# An antibody Fv against a DUF721 domain-containing protein

## The starting interface

The starting design is an antibody Fv set against a largely helical surface of a DUF721 domain-containing protein from a Planctomycetaceae bacterium.

Target: MSLKSLFQIITGQAKLKRLAENLAHACSSVVWQKVESRIDTMTHSQARGYVRVKAGRTVRLILSDTLRRNLIPPRHQTKVLELTMDAIVEQALLKYRGQQPQTLGLQRAA

Starting design: VH: QVQLVQSGAEVKKPGSSVKVSCKASGYTFTDYFIHWVRQAPGQGLEWMGWIYPYDGGSQYNEKFKGRVTITADKSTSTAYMELSSLRSEDTAVYYCARDDEFFDYWGQGTTVTVSS VL: DIQMTQSPSSLSASVGDRVTITCKASQNILDELAWYQQKPGKAPKSLISSASILESGVPSRFSGSGSGTDFTLTISSLQPEDFATYFCQQDYSKTITFGQGTKVEIK

Predicted complex (target, then binder):
């Protein structure tokens, strides 16, 4: 395998991840509205699971339809959907961490 | 297929405790919150609390004044609800339910009767 | 805690009737409302999530609407299997609460 072929493979994954991050950003405020009233008392792992569950069904339906209508191959649709759900969770957790009183304590431990 | 199977009916005296089990199958147990909900005879539904089996953390309805403890055993995919200092008004059917945006799967219910 | 008030508490209806059940929240819950059906001696069964999203396998005669504080469950043409008790549930606040229930009986 040449270096160019390996770079093309890496570049292809980066494009799928970038698409997923853009789709997640478009959903971010709707997802946050669904979770914000309860999430502030959860641990980080609870918050992650909560966002995934509360956002999951509706977002997956919308994204699956969008990817299908834009002729994305089925195996790429599954990958983009998974990456988008992961990005949705991480974007919501950024807002969650910014609201936590112990953010400075975690930085000091690093 | 998702299934929640609860332990059998119990008859208890006032002041005692009951522990109800809820065995989950057909999905990844640690990925979903499990809730406990009870229903007194002829009455509506009352939420008791949840557990997140991944980290064992839980939250309770304040109405139960620290009488309820919800736990999970990841190795057996089983959630538990223990209610202490039982009173006659605790006579109810107790349900476990999986949270997937709403309660998509429910256990069959466990009847707990508290009588002197 | 958010109080959920259903109306009516019971109703009598005939097969083929259009049935409407309302649920009022004591404060804004966005669209964070679910509807459940319960038959005697059975666990509740999920019908509708997010106020209006029909669950898989639920007949299309069921529909939900509303947002904010006022929500409605509608059965467009009542069938014999629809005689049951119906509950609304909010999952917006930290304490989950249910409506008191609406019993739909044969007229």
């Amino acid at each position: 395998m040449s270096l160019k072929s390996l770079f093309q493979i890496i570049t292809g994954q980066a494009k799928l991840k970038r698409l997923a991050e853009n789709l997640a950003h478009a959903c971010s405020s709707v997802v946050w509205q669904k979770v914000e009233s309860r999430i502030d008392t959860m641990t980080h792992s609870q918050a992650r699971g909560y966002v995934r569950v509360k956002a999951g069904r509706t977002v997956r339906l919308i994204l699956s339809d969008t990817l299908r209508r834009n002729l994305i191959p089925p195996r790429h649709q599954t990958k983009v959907l998974e990456l988008t759900m992961d990005a949705i969770v991480e974007q919501a957790l950024l807002k969650y961490r910014g609201q936590q009183p112990q953010t400075l304590g975690l930085q000091r431990a690093a | 297929q998702v299934q929640l199977v609860q332990s059998g009916a119990e008859v208890k005296k006032p002041g005692s405790s009951v522990k109800v089990s809820c065995k989950a199958s057909g999905y990844t147990f640690t990925d979903y919150f499990i809730h406990w909900v009870r229903q007194a005879p002829g009455q509506g539904l009352e939420w008791m609390g949840w557990i997140y089996p991944y980290d064992g953390g839980s939250q309770y309805n304040e109405k139960f004044k620290g009488r309820v403890t919800i736990t999970a055993d990841k190795s057996t995919s089983t959630a538990y609800m223990e209610l202490s200092s039982l009173r006659s008004e605790d006579t109810a059917v107790y349900y476990c339910a999986r949270d997937d945006e709403f309660f998509d799967y429910w256990g069959q219910g466990t009847t707990v009767t508290v009588s002197s | 805690d958010i109080q959920m008030t259903q109306s009516p508490s019971s109703l009598s209806a005939s097969v083929g009737d259009r049935v409407t059940i309302t649920c009022k929240a004591s404060q804004n819950i966005l669209d964070e409302l679910a509807w459940y059906q319960q038959k005697p001696g059975k666990a509740p069964k999920s019908l509708i999530s997010s106020a209006s999203i029909l669950e898989s396998g639920v007949p299309s005669r069921f529909s939900g609407s509303g947002s904010g504080t006022d929500f409605t469950l509608t059965i467009s043409s009542l069938q014999p299997e629809d005689f049951a008790t119906y509950f609304c549930q909010q999952d917006y606040s930290k304490t989950i609460t249910f409506g008191q229930g609406t019993k739909v009986e044969i007229k």

Numbering runs sequentially along each chain, without an antibody numbering scheme. All structures and binding outcomes here are computational estimates, and none has been measured.

Heavy-chain aromatics cover target M42, S45, Q46, G49, Y50 and V53, while heavy-chain D55 hydrogen-bonds to target T43, S45 and Q46. Light-chain carboxylates pair with target K34, R38, K54 and R57. Each mutant is compared with the working design, the best so far.

## The charged face and the aromatic patch

When introduced into this binder, light-chain I53->V/D91->Y is predicted to impair binding severely. I53 only grazes target T58, but D91 forms salt bridges with target R38 and K54. Losing that charge is a plausible cause, though the changes come together and the mutant yields no reliable structure to inspect.

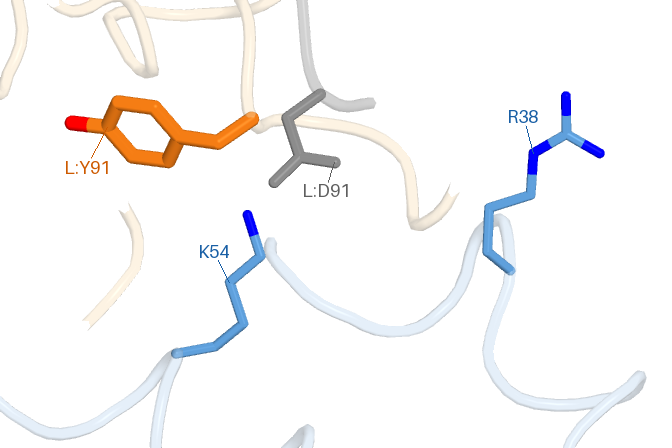
Light-chain D91->Y near target R38 and K54, with the old side chain gray, the new one orange and target residues blue. Only one of the repeated predictions is pictured each time, with dashes for its possible hydrogen bonds; the discussion ignores those that don't recur across predictions.

As a variant of the working design, heavy-chain F33->Y/Y54->I is a much weaker predicted binder. F33 rests on target M42, Q46 and Y50, and heavy-chain Y54 on target S45. The added hydroxyl or the lost ring might spoil the fit, but the mutant cannot be placed with confidence.

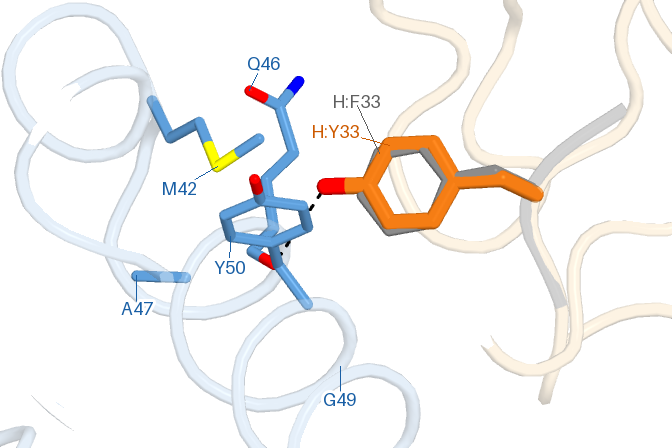
Heavy-chain F33->Y beside target M42, Q46 and Y50.

With heavy-chain D100->Y and light-chain L54->D, the binder is expected to bind more tightly. D100 hardly reaches target V53, whereas the tyrosine lies across target V53, G56 and R57. Neither residue at light-chain 54 makes a consistent contact here. The ring's added coverage is the likelier explanation, although it is not tested alone. Both changes enter the working design.

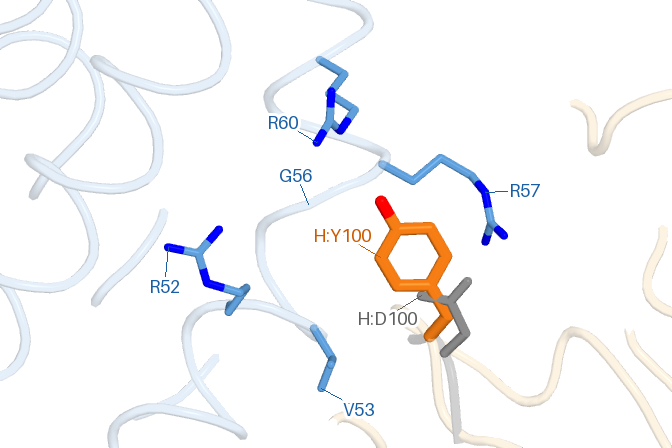
Heavy-chain D100->Y beside target V53, G56 and R57.

For predicted binding, light-chain S50->Y is detrimental. The serine hydrogen-bonds to target K34 and T58; the tyrosine only leans on K34, and light-chain I53 loses its packing against T58. In these surroundings, the ring apparently fails to repay the lost contacts.

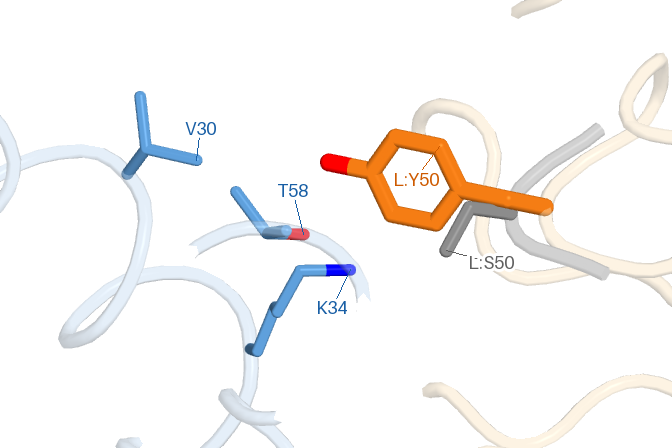
Light-chain S50->Y near target K34 and T58.

Introducing heavy-chain G57->E and light-chain E55->H sharply impairs modelled binding. Histidine gives up the salt bridge from E55 to target R57. The new glutamate gains a backbone hydrogen bond to target Q46, which the glycine only brushed, but heavy-chain W50 and D55 lose contacts with Q46, and F33 with target M42. Either site could be responsible.

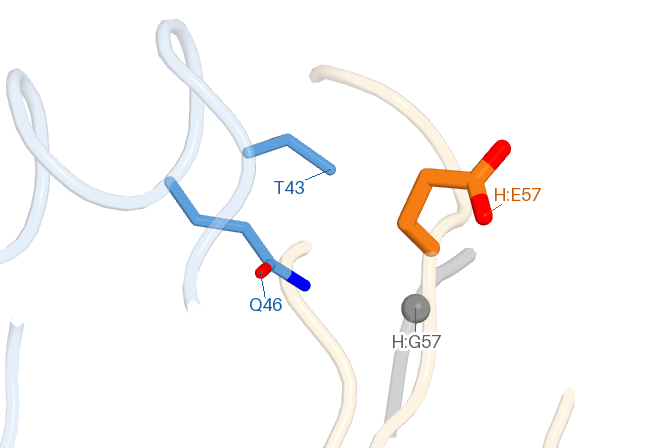
Heavy-chain G57->E near target T43 and Q46.

## The central salt bridges and their surroundings

The heavy-chain D99->E mutant is a stronger predicted binder. The aspartate pairs with target K54, while the glutamate, one methylene longer, pairs with target R38. Light-chain D91 and K94 each give up an interaction with R38, so the contacts alone do not explain the gain; longer reach may allow better charge pairing. E99 is carried forward.

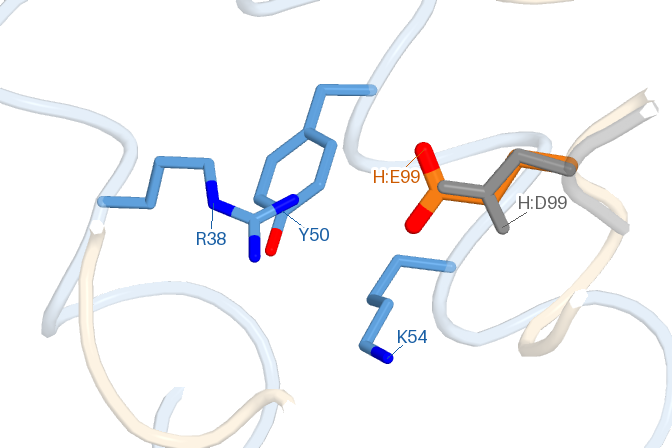
Heavy-chain D99->E near target R38 and K54.

With light-chain S50->Y/D54->L, the binder is expected to bind less tightly. The tyrosine trades serine's hydrogen bond to target K34 for packing there and a hydrogen bond to the backbone of target K54. Restoring leucine removes a backbone hydrogen bond that light-chain D54 now makes to target R57. Either trade may contribute.

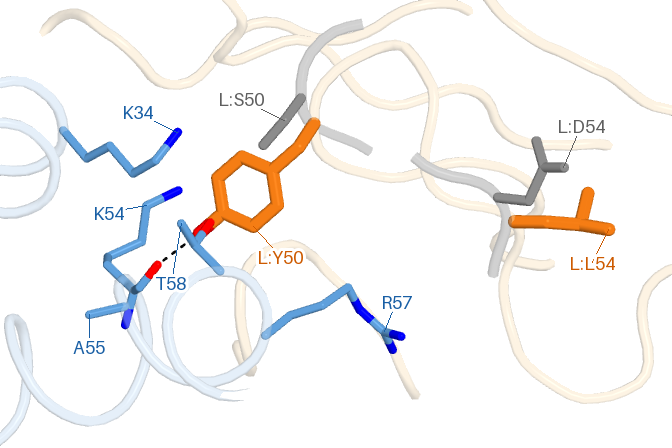
Light-chain S50->Y/D54->L near target K34, K54 and R57.

The pairing of heavy-chain Y52->F and light-chain E32->N is roughly neutral for computed binding. Phenylalanine keeps the packing on target S45, Q46 and G49, suggesting that the hydroxyl adds little. Asparagine only skims target Q33 and K34, giving up the salt bridges from E32 to target K34 and K54, so these appear expendable. The working design stays unchanged.

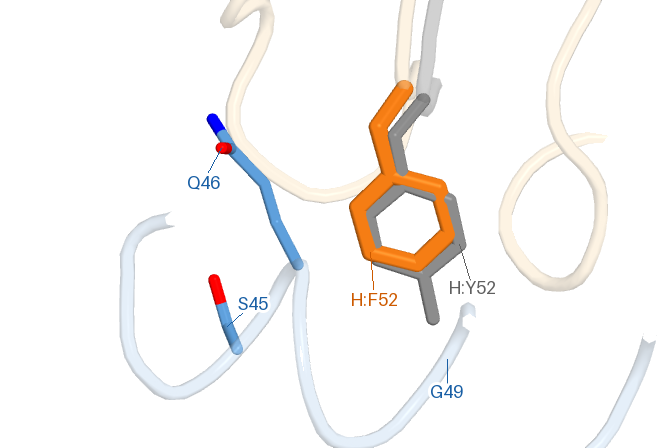
Heavy-chain Y52->F against target S45, Q46 and G49.

When introduced alone, heavy-chain F33->L is predicted to impair binding greatly. The phenylalanine now spans target M42, Q46, G49, Y50 and V53, and the leucine mutant has no dependable placement. Hydrophobicity alone seems insufficient: given the earlier tyrosine-containing mutant, the site probably favors phenylalanine's particular size and shape.

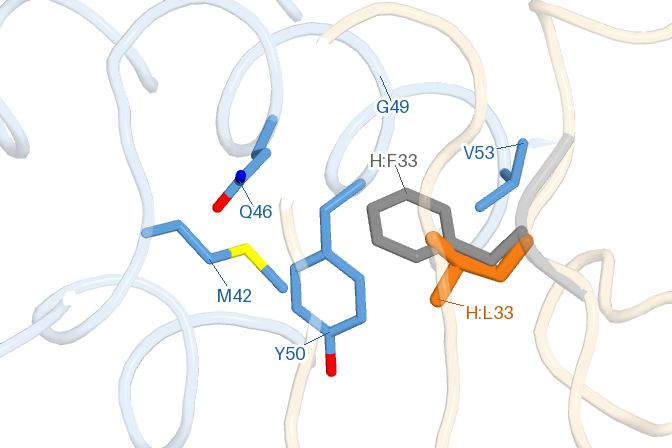
Heavy-chain F33->L, laid onto the earlier design's pose, beside target M42, Q46, G49, Y50 and V53.

## The light-chain loops and CDR-H3

Light-chain L30->I/S93->T gives an about equally effective binder in the prediction. Isoleucine sits on target Q33 as leucine does, and threonine, like serine, scarcely meets target S37 and R38. Light-chain I96 loses its packing on R38 at no evident cost. Neither change is kept.

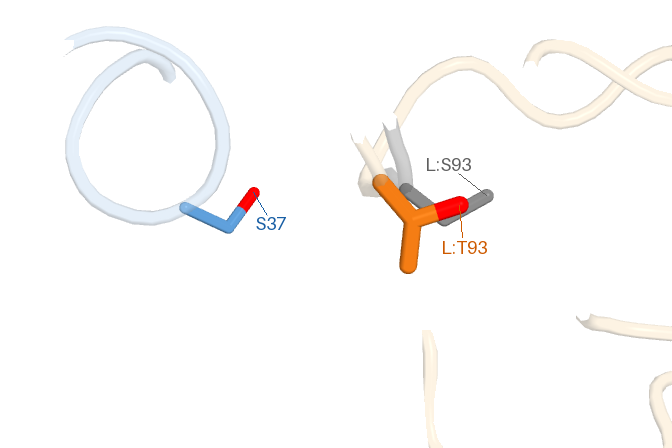
Light-chain S93->T near target S37.

With light-chain E32->N/S50->Y, the binder is predicted to bind more tightly. Asparagine again surrenders the salt bridges to target K34 and K54. The tyrosine, replacing serine's hydrogen bond to K34, now packs against target K34, K54 and T58 and hydrogen-bonds to the K54 backbone.

Both earlier mutants with this tyrosine retained E32 and fared worse, while N32 without it brought no gain. The changes therefore seem to cooperate, perhaps because the shorter, neutral asparagine lets the ring settle along the lysines' aliphatic stems. Both join the working design.

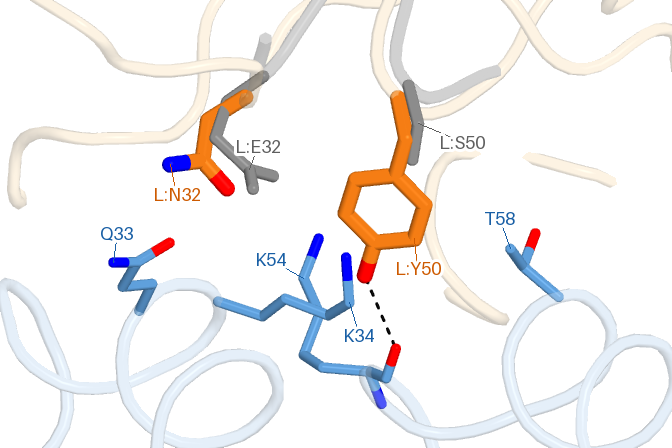
Light-chain E32->N/S50->Y near target Q33, K34, K54 and T58.

For modelled binding, heavy-chain E101->A with light-chain L30->G is about neutral. Alanine keeps the main-chain hydrogen bonds to target V53 and K54 but drops the glutamate's contacts with target G56, R57 and T58. Glycine abandons target Q33, and light-chain Y50 leaves T58. The contacts do not explain why so much loss costs so little, though the retained backbone bonds may matter more. The mutant is set aside.

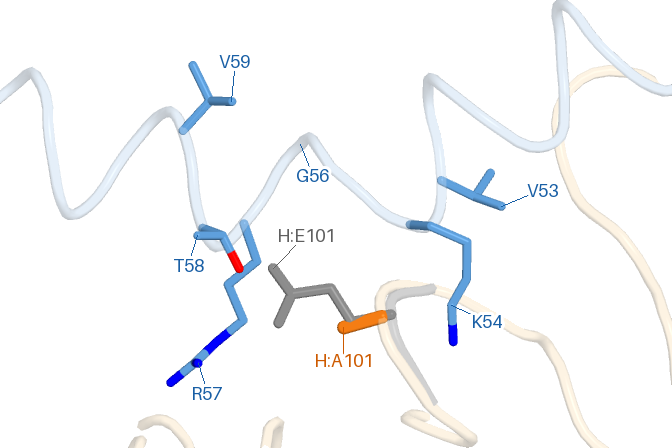
Heavy-chain E101->A beside target V53, K54, G56, R57 and T58.

Introducing light-chain D91->N impairs predicted binding. The salt bridge to target K54 becomes a hydrogen bond, and heavy-chain E99, which by now also pairs with K54, loses that bridge. Since asparagine nearly matches aspartate in shape, charge is probably what counts, consistent with the earlier mutant carrying tyrosine here.

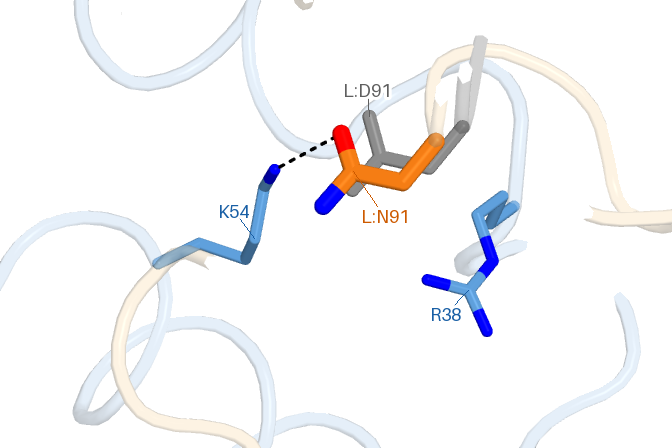
Light-chain D91->N near target R38 and K54.

As a variant of the working design, light-chain L30->R is expected to bind about equally well. Arginine keeps leucine's packing on target Q33 and adds a hydrogen bond to its backbone and a salt bridge to target E36. Such peripheral polar contacts may only just repay the cost of shedding water. Leucine stays.

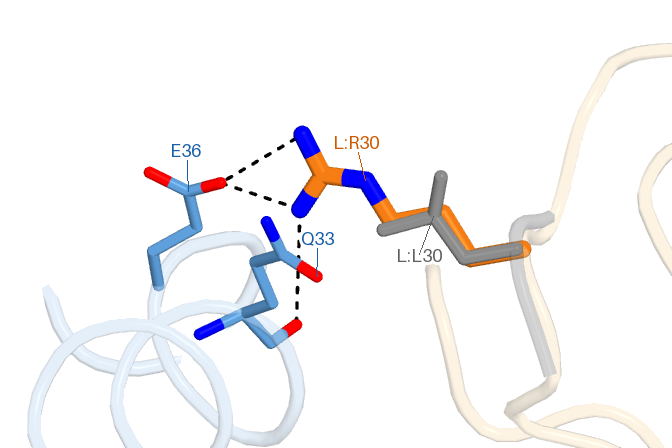
Light-chain L30->R beside target Q33 and E36.

## The polar tip of CDR-H2

With heavy-chain D55->T, predicted binding becomes far weaker. The aspartate hydrogen-bonds to target T43, S45 and Q46, whereas threonine contacts target T41 instead. The whole binder shifts: heavy-chain F33 and W50 move onto target R38, losing target Q46 and M42 respectively. The carboxylate apparently holds this loop in register.

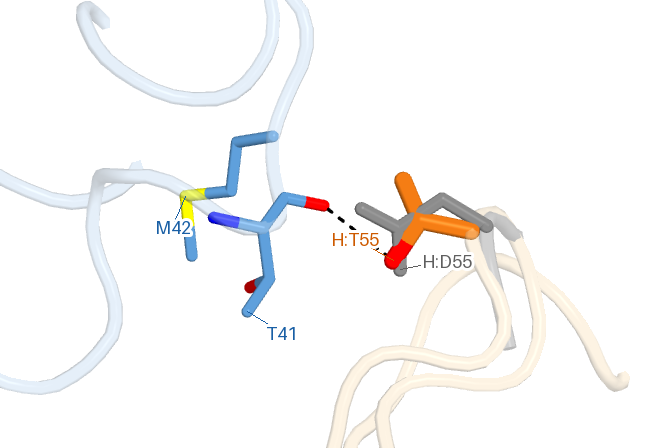
Heavy-chain D55->T near target T41 and M42, with the old binder laid onto the new pose.

For computed binding, heavy-chain D55->E/G57->D is strongly detrimental. Of the aspartate's three partners, glutamate retains only target S45. The aspartate replacing glycine picks up target T43 and Q46, yet heavy-chain Y32, F33 and Y54 lose their packing on target V53, M42 and S45 respectively. Sharing the polar contacts between two residues seems to disturb the aromatic patch, though neither change is isolated.

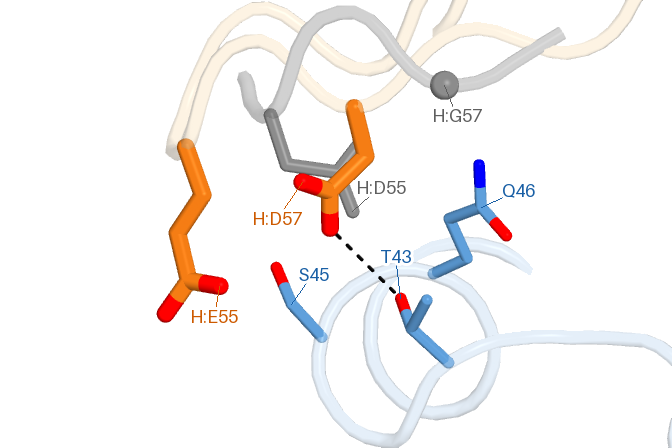
Heavy-chain D55->E/G57->D near target T43, S45 and Q46.

## The whole interface

The best design overall carries heavy-chain D99->E/D100->Y and light-chain E32->N/S50->Y/L54->D. It has a confidently modelled interface and is predicted to bind far better than the start.

Final design: VH: QVQLVQSGAEVKKPGSSVKVSCKASGYTFTDYFIHWVRQAPGQGLEWMGWIYPYDGGSQYNEKFKGRVTITADKSTSTAYMELSSLRSEDTAVYYCAREYEFFDYWGQGTTVTVSS VL: DIQMTQSPSSLSASVGDRVTITCKASQNILDNLAWYQQKPGKAPKSLISYASIDESGVPSRFSGSGSGTDFTLTISSLQPEDFATYFCQQDYSKTITFGQGTKVEIK

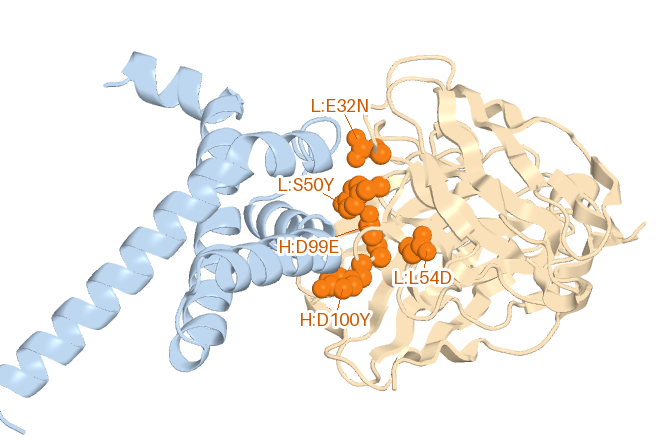
The final complex, with the target pale blue, the binder pale orange and side chains that differ from the start as orange spheres.

Against target T43, S45 and Q46, the predictions favor a short carboxylate, heavy-chain D55, and over the neighboring M42 and Y50 surface they favor phenylalanine at heavy-chain 33. Target R38 and K54 are best met by acids: aspartate at light-chain 91 and glutamate at heavy-chain 99.

Tyrosine at heavy-chain 100 appears to suit target V53, G56 and R57. Tyrosine at light-chain 50 is favored along target K34, K54 and T58, but only in company with light-chain N32. Light-chain 30 is permissive, and light-chain 93 and heavy-chain 52 and 101 tolerate the changes tried.

The predictions argue against replacing heavy-chain F33 or D55, or neutralizing light-chain D91. Less certainly, because those changes came in pairs, they discourage an acid in place of heavy-chain G57 and the loss of light-chain E55.